The target is an outer membrane protein from Cytophagales that contains a beta-barrel domain. The site lies mostly on its strands, where aromatic and other nonpolar side chains sit among serines, threonines and lysines, and it extends to a neighbouring loop and helix.

Target sequence: MKKILVLLTFVVGLTTTGYSQFIKQGTILGGGSFEFRSHKDGDSDIKRSGVSLMPWAGYLVIDNFVAGALLGVSTGTVKGPSTKFTDTQVMFGPVARYYMDNGLFGHGQFAFGSSKNKQESGGFSSETKSSVSELRLGVGYAARISDTVLFEPVAGFLSESNKDKTSNVKNTESGFFLMAGFTIFFHSTN

The starting design is a 64-residue minibinder with two helices: MSEEERERLIAEFSAEGTRAIRIGFEMLRAKQAGELTDEKKASYERQIVASRFRLMEIQARLMQ

In silico complex, binder last:
Amino acid sequence: MKKILVLLTFVVGLTTTGYSQFIKQGTILGGGSFEFRSHKDGDSDIKRSGVSLMPWAGYLVIDNFVAGALLGVSTGTVKGPSTKFTDTQVMFGPVARYYMDNGLFGHGQFAFGSSKNKQESGGFSSETKSSVSELRLGVGYAARISDTVLFEPVAGFLSESNKDKTSNVKNTESGFFLMAGFTIFFHSTN
Amino acid sequence: MSEEERERLIAEFSAEGTRAIRIGFEMLRAKQAGELTDEKKASYERQIVASRFRLMEIQARLMQ
């Protein structure tokens, strides 16, 4: 509930700024999105934390429509009283965006790659590898803060699937994401 | 790497990301208020670029 309220306030605040964003066909974009979270469950003493960095590059195939690619690197930890799980993921894949005149944009990305997962408990540790795929769909706002730079918060939903390479067990998780980034214009044919 | 170093790097990434977000909103607010001079704009842009580099550096260390 608190994250949803913050998101709604943030989106409403952005849409009331009155900025108009207009990106011409032929522009090359370079950007990077990042995400971080930390949460502790007071009842169970379980702590979850993680960070992601997603550099990407794209091209406006027509006015306001971007097609591109991303590279995603993520690290996460779930720590309990006697057990610790860590994961490191590297993924890549396509990204697409459509920017509207008022600065809002739709954002879609799909990435796949691999994950290394480590479990530590009672002086023992084990390590597994997984195939991973992730879909993110969301809405963002492109605030033009200079001639060449956009500030772009993005929020939405993700679905992530992991398949353990040894057991072939597949798990799918879904949830809400909030990420932020900066995008730089490199070239325009207009 | 040690657990302590990993936790420190994650906290460092989170602090840097929060700072970058704050800079973005500060620039937007200043622009809306007509207070974003050319000098302020250049200063903020340098901070944003530096922040992106630091985030990349922290993540690279986490991948080791």

Every structure and binding outcome here is predicted by computation, and none is measured. Each candidate is made from the running best, initially the starting design, and compared with it.

Problem: Would a candidate with K to Y at position 31 outcompete the running best for the target?

Solution: Yes, the prediction is that it would. In the binder's first helix, K31 hydrogen bonds to the backbone of target R144. Tyrosine trades that bond for packing along target R144, I145 and S146. The gain may come from this packing or from removing a positive charge near an arginine. Y31 is carried forward.

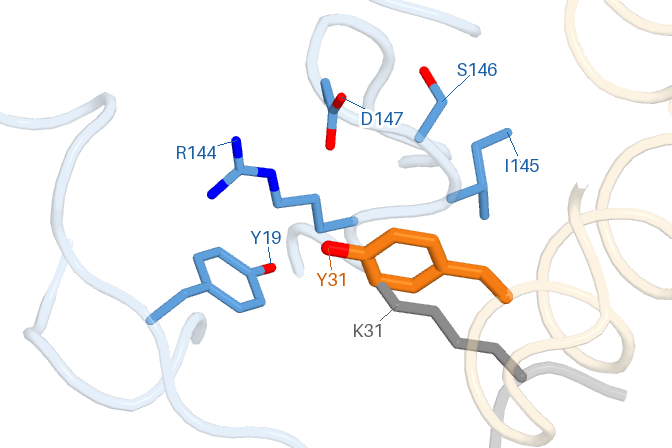
K to Y at position 31, with the old side chain gray, the new one orange, and target residues including R144, I145 and S146 blue. Each close-up shows one of several predicted models, with close polar atoms joined by dashes; a bond that most other predictions lack is treated as absent in the text.

Problem: Does F to R at position 13 make this a better binder?

Solution: No, it is predicted to be a far worse one. Binder F13, on the first helix, rests against target F34, F36 and V51. With arginine, the complex cannot be modelled reliably, probably because this oily patch offers nothing to compensate for burying a charge. F13 stays.

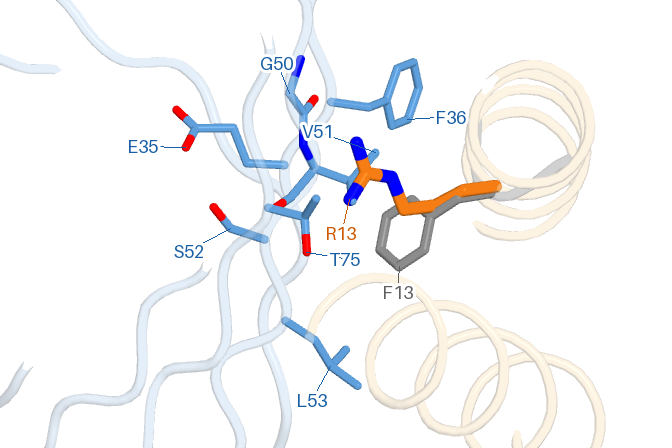
F to R at position 13, laid onto the earlier pose near target F36, V51 and L53.

Problem: What does Q to A at position 59 do to recognition of the target?

Solution: Predicted recognition suffers. Q59, on the binder's second helix, lies against target V73 and hydrogen bonds to its backbone. Alanine cannot make that bond and only grazes target L53. A new hydrogen bond from binder R6 to target T75 apparently falls short of repaying the loss, so Q59 stays.

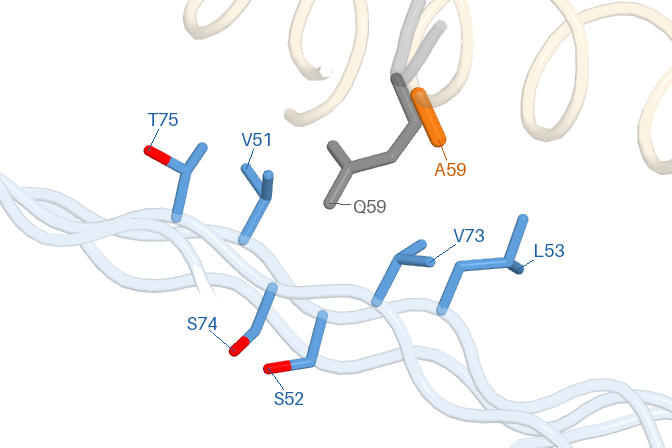
Q to A at position 59, near target L53, V73 and T75.

Problem: True or false: Y to V at position 31, with L to V at position 36, strengthens binding.

Solution: False; predicted binding is essentially unchanged. Binder Y31 covers target R144, I145 and S146, whereas V31 just brushes R144. In the binder's loop, L36 has a glancing contact with target I145, and V36 has no lasting partner. Elsewhere, binder R6 gains hydrogen bonds to target T75 and T77, and binder E7 gains a salt bridge to target K47, which may offset the lost packing. Neither edit is kept.

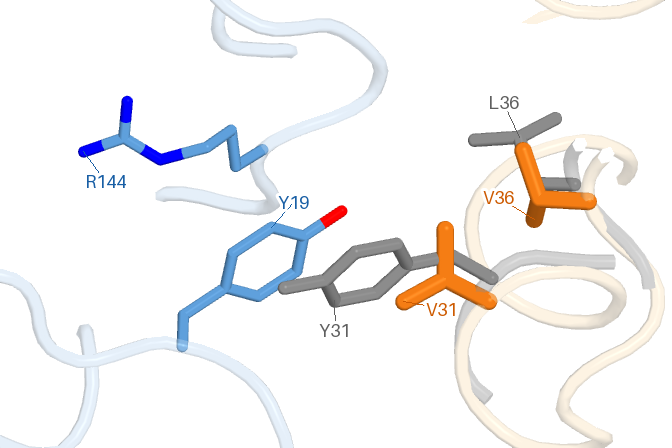
Y to V at position 31 and L to V at position 36, with the old binder laid onto the new pose near target Y19 and R144.

Problem: How does L to K at position 62 change affinity for the target?

Solution: It is expected to lower it sharply. L62, near the end of the binder's second helix, leans on target T75, and the lysine candidate has no dependable placement. Leucine can cover threonine's methyl group, a job that a flexible, charged side chain probably does poorly. L62 stays.

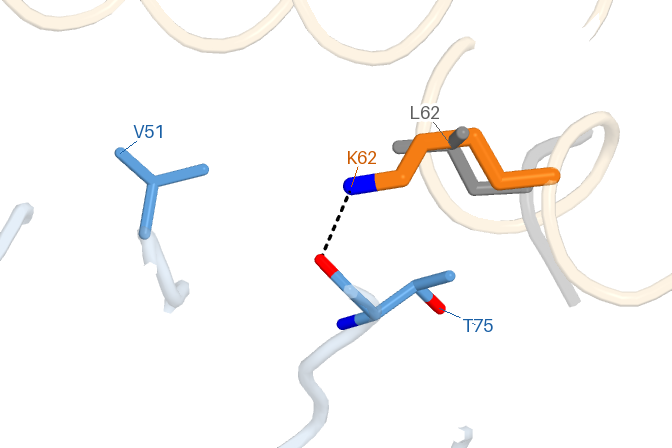
L to K at position 62, near target V51 and T75.

Problem: Does S to V at position 14 raise, lower or preserve binding?

Solution: It lowers predicted binding. S14, on the binder's first helix, sits against target F36. Valine might seem a natural partner for an aromatic ring, but it leaves the binding arrangement uncertain. Its branched side chain may crowd the spot or suit the helix poorly. S14 stays.

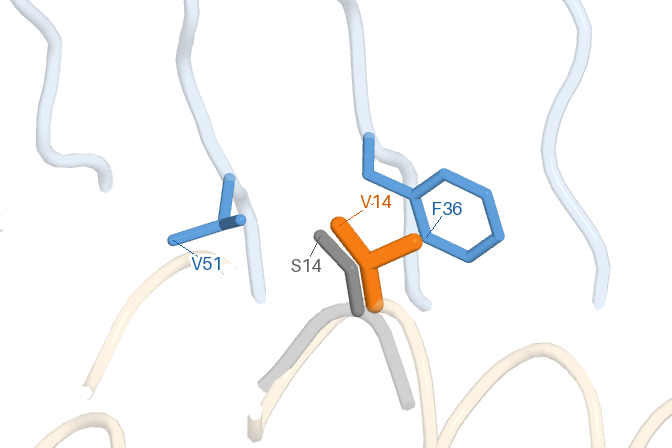
S to V at position 14, near target F36 and V51.

Problem: Would F to H at position 25, with M to V at position 63, outcompete the running best?

Solution: No, it is predicted to lose by a wide margin. F25 on the binder's first helix meets target F151, while M63 on the second meets target T88. The candidate has no trustworthy pose. Histidine is more polar than phenylalanine and valine is shorter than methionine, so either could spoil the packing. Both are dropped.

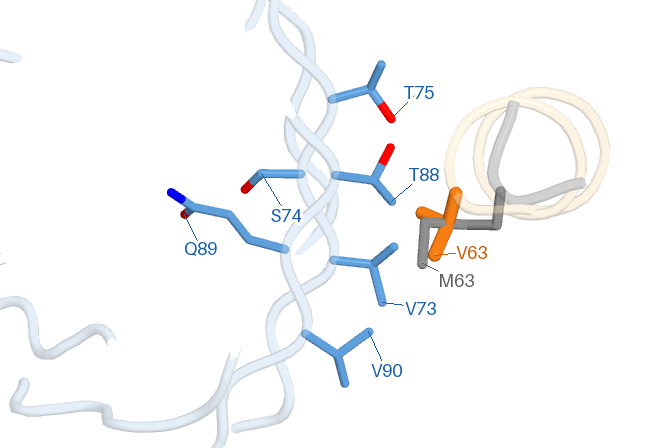
M to V at position 63, laid onto the earlier pose near target V73, T88 and V90.

Problem: Do T to L at position 18 and G to A at position 24 make this a better binder?

Solution: Yes, a far better one in the prediction. Both positions lie on the binder's first helix. T18 hardly reaches target F36, while leucine settles against it. G24 only skims target I145, F151 and F182, while alanine's methyl group presses on both rings. Alanine also favors a helix more than glycine does.

Other contacts shift too. Binder I21 leaves target F36 and A180 for F151, and binder A20 loses target F34. Binder E3 gains packing against target K79, and binder E7 pairs with target K47. Better filling of the aromatic surface is a likely explanation, though neither edit can be credited alone. Both are carried forward.

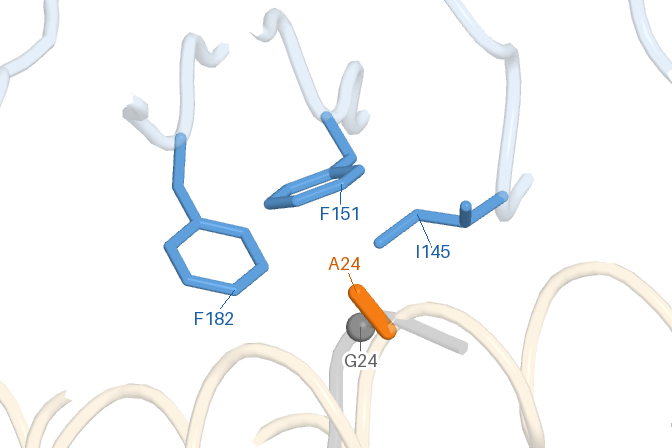
G to A at position 24, near target I145, F151 and F182.

Problem: How is recognition affected by I to V at position 10 and L to V at position 28?

Solution: Modelled recognition suffers badly. Both edits shorten side chains on the binder's first helix. I10 rests on target S49, but V10 makes only faint contact with target S49 and V51. Position 28 moves from target V11 and I145 to target F10 and L14. Polar contacts also reshuffle, and binder E7 loses its salt bridge to target K47. Reduced reach at either position could be responsible, and neither edit is kept.

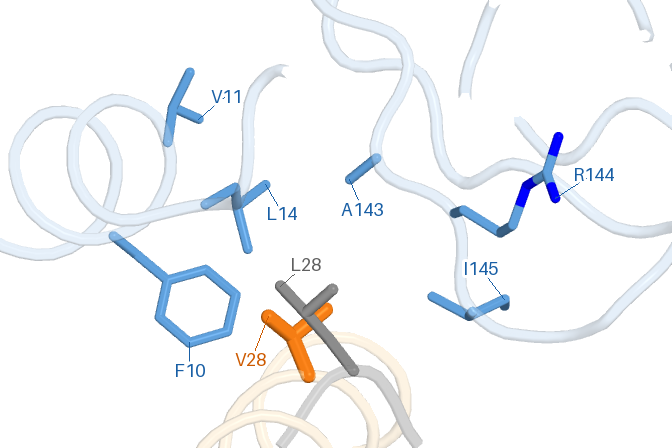
L to V at position 28, near target F10, V11, L14 and I145.

Problem: True or false: A to D at position 24, with E to R at position 45, strengthens binding.

Solution: False; computed binding gets much weaker. Binder A24 nestles against target F151 and F182, and E45, on the binder's second helix, hydrogen bonds to target S146. No reliable complex emerges after the edits. Aspartate would put a charge against nonpolar rings, and arginine could disrupt the bond to serine, but their effects cannot be separated. Both are dropped.

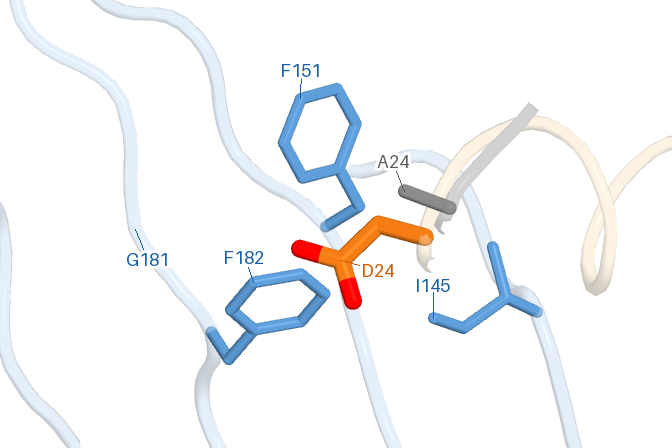
A to D at position 24, laid onto the earlier pose near target I145, F151 and F182.

Problem: How does M to L at position 63 change affinity?

Solution: It lowers predicted affinity greatly. Binder M63 touches target T88, and leucine keeps that contact while adding target V73, so the local contacts do not explain the drop. Farther away, binder E7 loses target K47, binder R6 loses target T86, and binder E3 exchanges packing against target K79 for a salt bridge to K84. M63 stays.

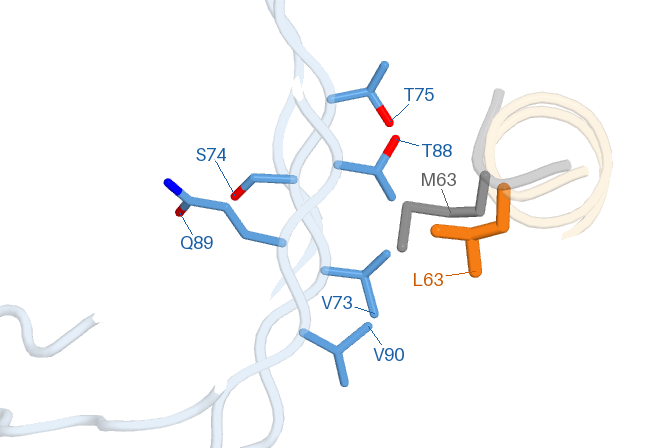
M to L at position 63, near target V73, T88 and V90.

Problem: Does L to Q at position 62 raise, lower or preserve binding?

Solution: It lowers modelled binding steeply. Binder L62 lies against target T75, and with glutamine the binder's placement becomes uncertain. Since neutral glutamine and charged lysine both fare badly, the likely cost is losing leucine's nonpolar shape. L62 stays.

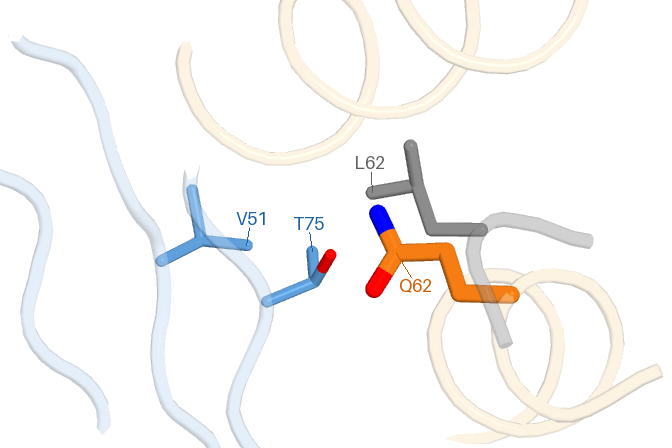
L to Q at position 62, near target V51 and T75.

Problem: Would A to V at position 20, with M to L at position 27, outcompete the running best?

Solution: No, it is expected to lose heavily. On the binder's first helix, A20 contacts target F182 and M27 contacts target I145. Both replacements are nonpolar, yet the candidate finds no convincing fit. Shape may be the issue, with valine too bulky or leucine less adaptable than methionine. Neither is kept.

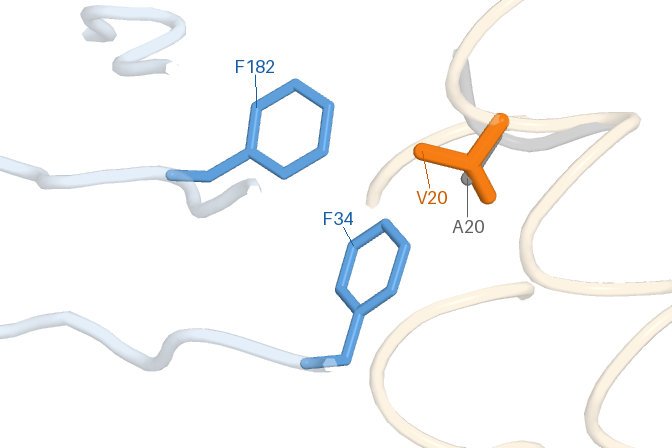
A to V at position 20, near target F34 and F182.

Problem: Does L to V at position 36, on its own, make this a better binder?

Solution: No, the prediction makes it a worse one. In the running best, L36 reaches from the binder's loop to target S146. Valine, presumably too short, holds no stable contact. The earlier candidate containing this edit came out even, but it also changed position 31 and began with little contact at position 36 to lose. L36 stays.

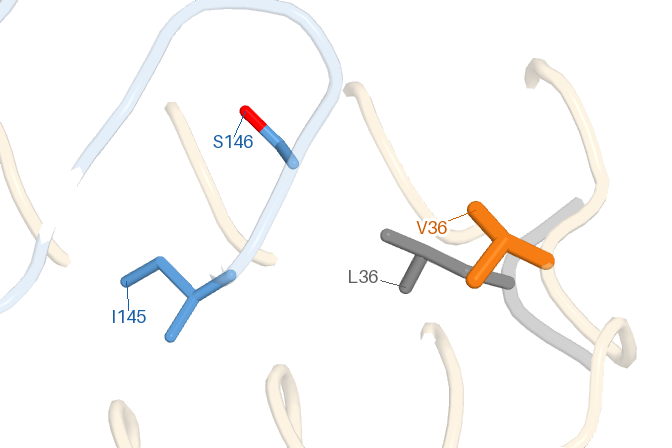
L to V at position 36, near target I145 and S146.

Problem: What happens to recognition with L to A at position 18 and Y to H at position 31?

Solution: Predicted recognition suffers severely. Binder L18 covers target F36, and binder Y31 lies along target R144, I145 and S146. With both side chains smaller, the binder cannot be placed with confidence. Lost packing is a reasonable guess, although each edit's share is unknown. Both are dropped.

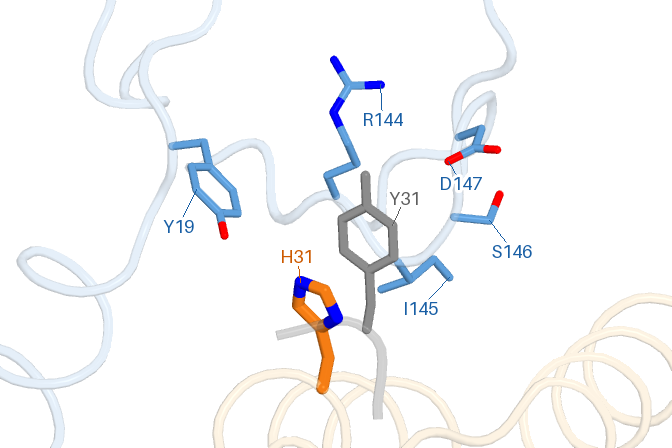
Y to H at position 31, near target R144, I145, S146 and D147.

Problem: True or false: E to R at position 7, with A to V at position 20, strengthens binding.

Solution: False; binding is predicted to get far weaker. Early in the binder's first helix, E7 forms a salt bridge with target K47, while binder A20 sits against target F182. The new arrangement is unresolved. Arginine could turn attraction into repulsion, and valine may crowd the ring. V20 has now appeared in two poor candidates, though never alone. Neither edit is kept.

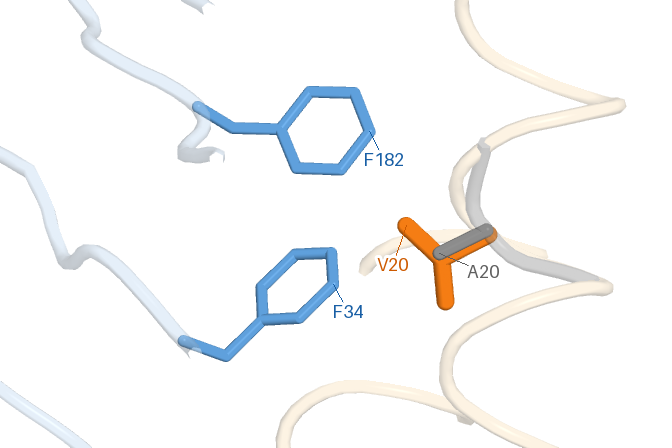
A to V at position 20, laid onto the earlier pose near target F34 and F182.

Problem: How does I to F at position 10 change affinity?

Solution: It raises predicted affinity. Binder I10 contacts target S49, whereas phenylalanine spreads across target S49, V51, T75, G76 and T77. Glycine has no side chain, so target G76 plausibly leaves room for a flat ring. Binder Q59 also gains a hydrogen bond to target T75, and binder E3 a salt bridge to target K84, while binder R6 and R52 lose contact with target T86 and G32, respectively. The edit is carried forward.

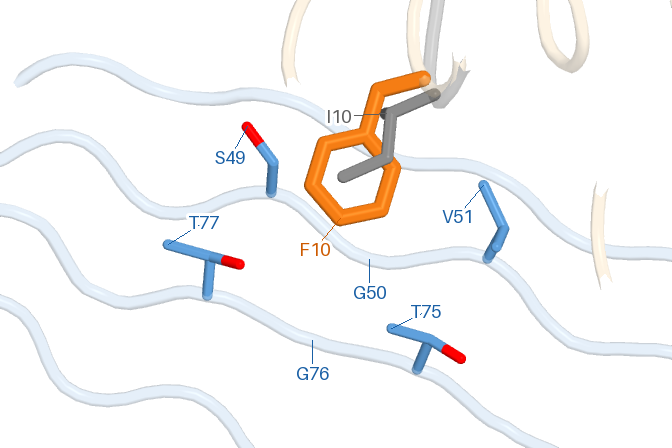
I to F at position 10, near target S49, V51, T75, G76 and T77.

The best design overall combines I to F at position 10, T to L at position 18, G to A at position 24 and K to Y at position 31. It is predicted to bind far better than the start, and its interface is modelled with confidence.

Final sequence: MSEEERERLFAEFSAEGLRAIRIAFEMLRAYQAGELTDEKKASYERQIVASRFRLMEIQARLMQ

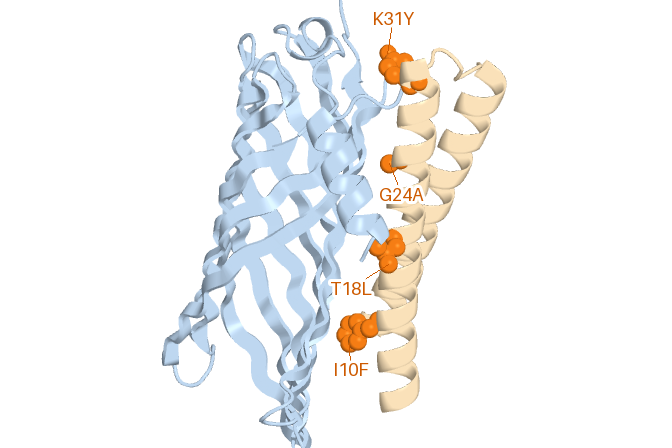
The final complex, with the target pale blue, the binder pale orange and the side chains that differ from the start as orange spheres.

The predictions favor a binder whose first helix presents a closely fitted nonpolar face. Aromatic rings suit position 10, over the target's small strand residues, and position 13, against target F34 and F36. Leucine at 18 and alanine at 24 are favored as a pair, and small residues seem safest at 14 and 20. Along the target loop around S146, binder Y31 and L36 work well, though an aromatic ring at 31 may not be essential.

On the binder's second helix, the predictions favor Q59 for hydrogen bonding, nonpolar L62 against target T75, and methionine over leucine at 63. Acidic residues at binder positions 3 and 7 complement target K47, K79 and K84. The changes to avoid are charges facing the aromatic patches, polar residues at 62, and shorter side chains at 36 and 59. Even a swap between similar nonpolar residues can carry a large predicted cost on this surface.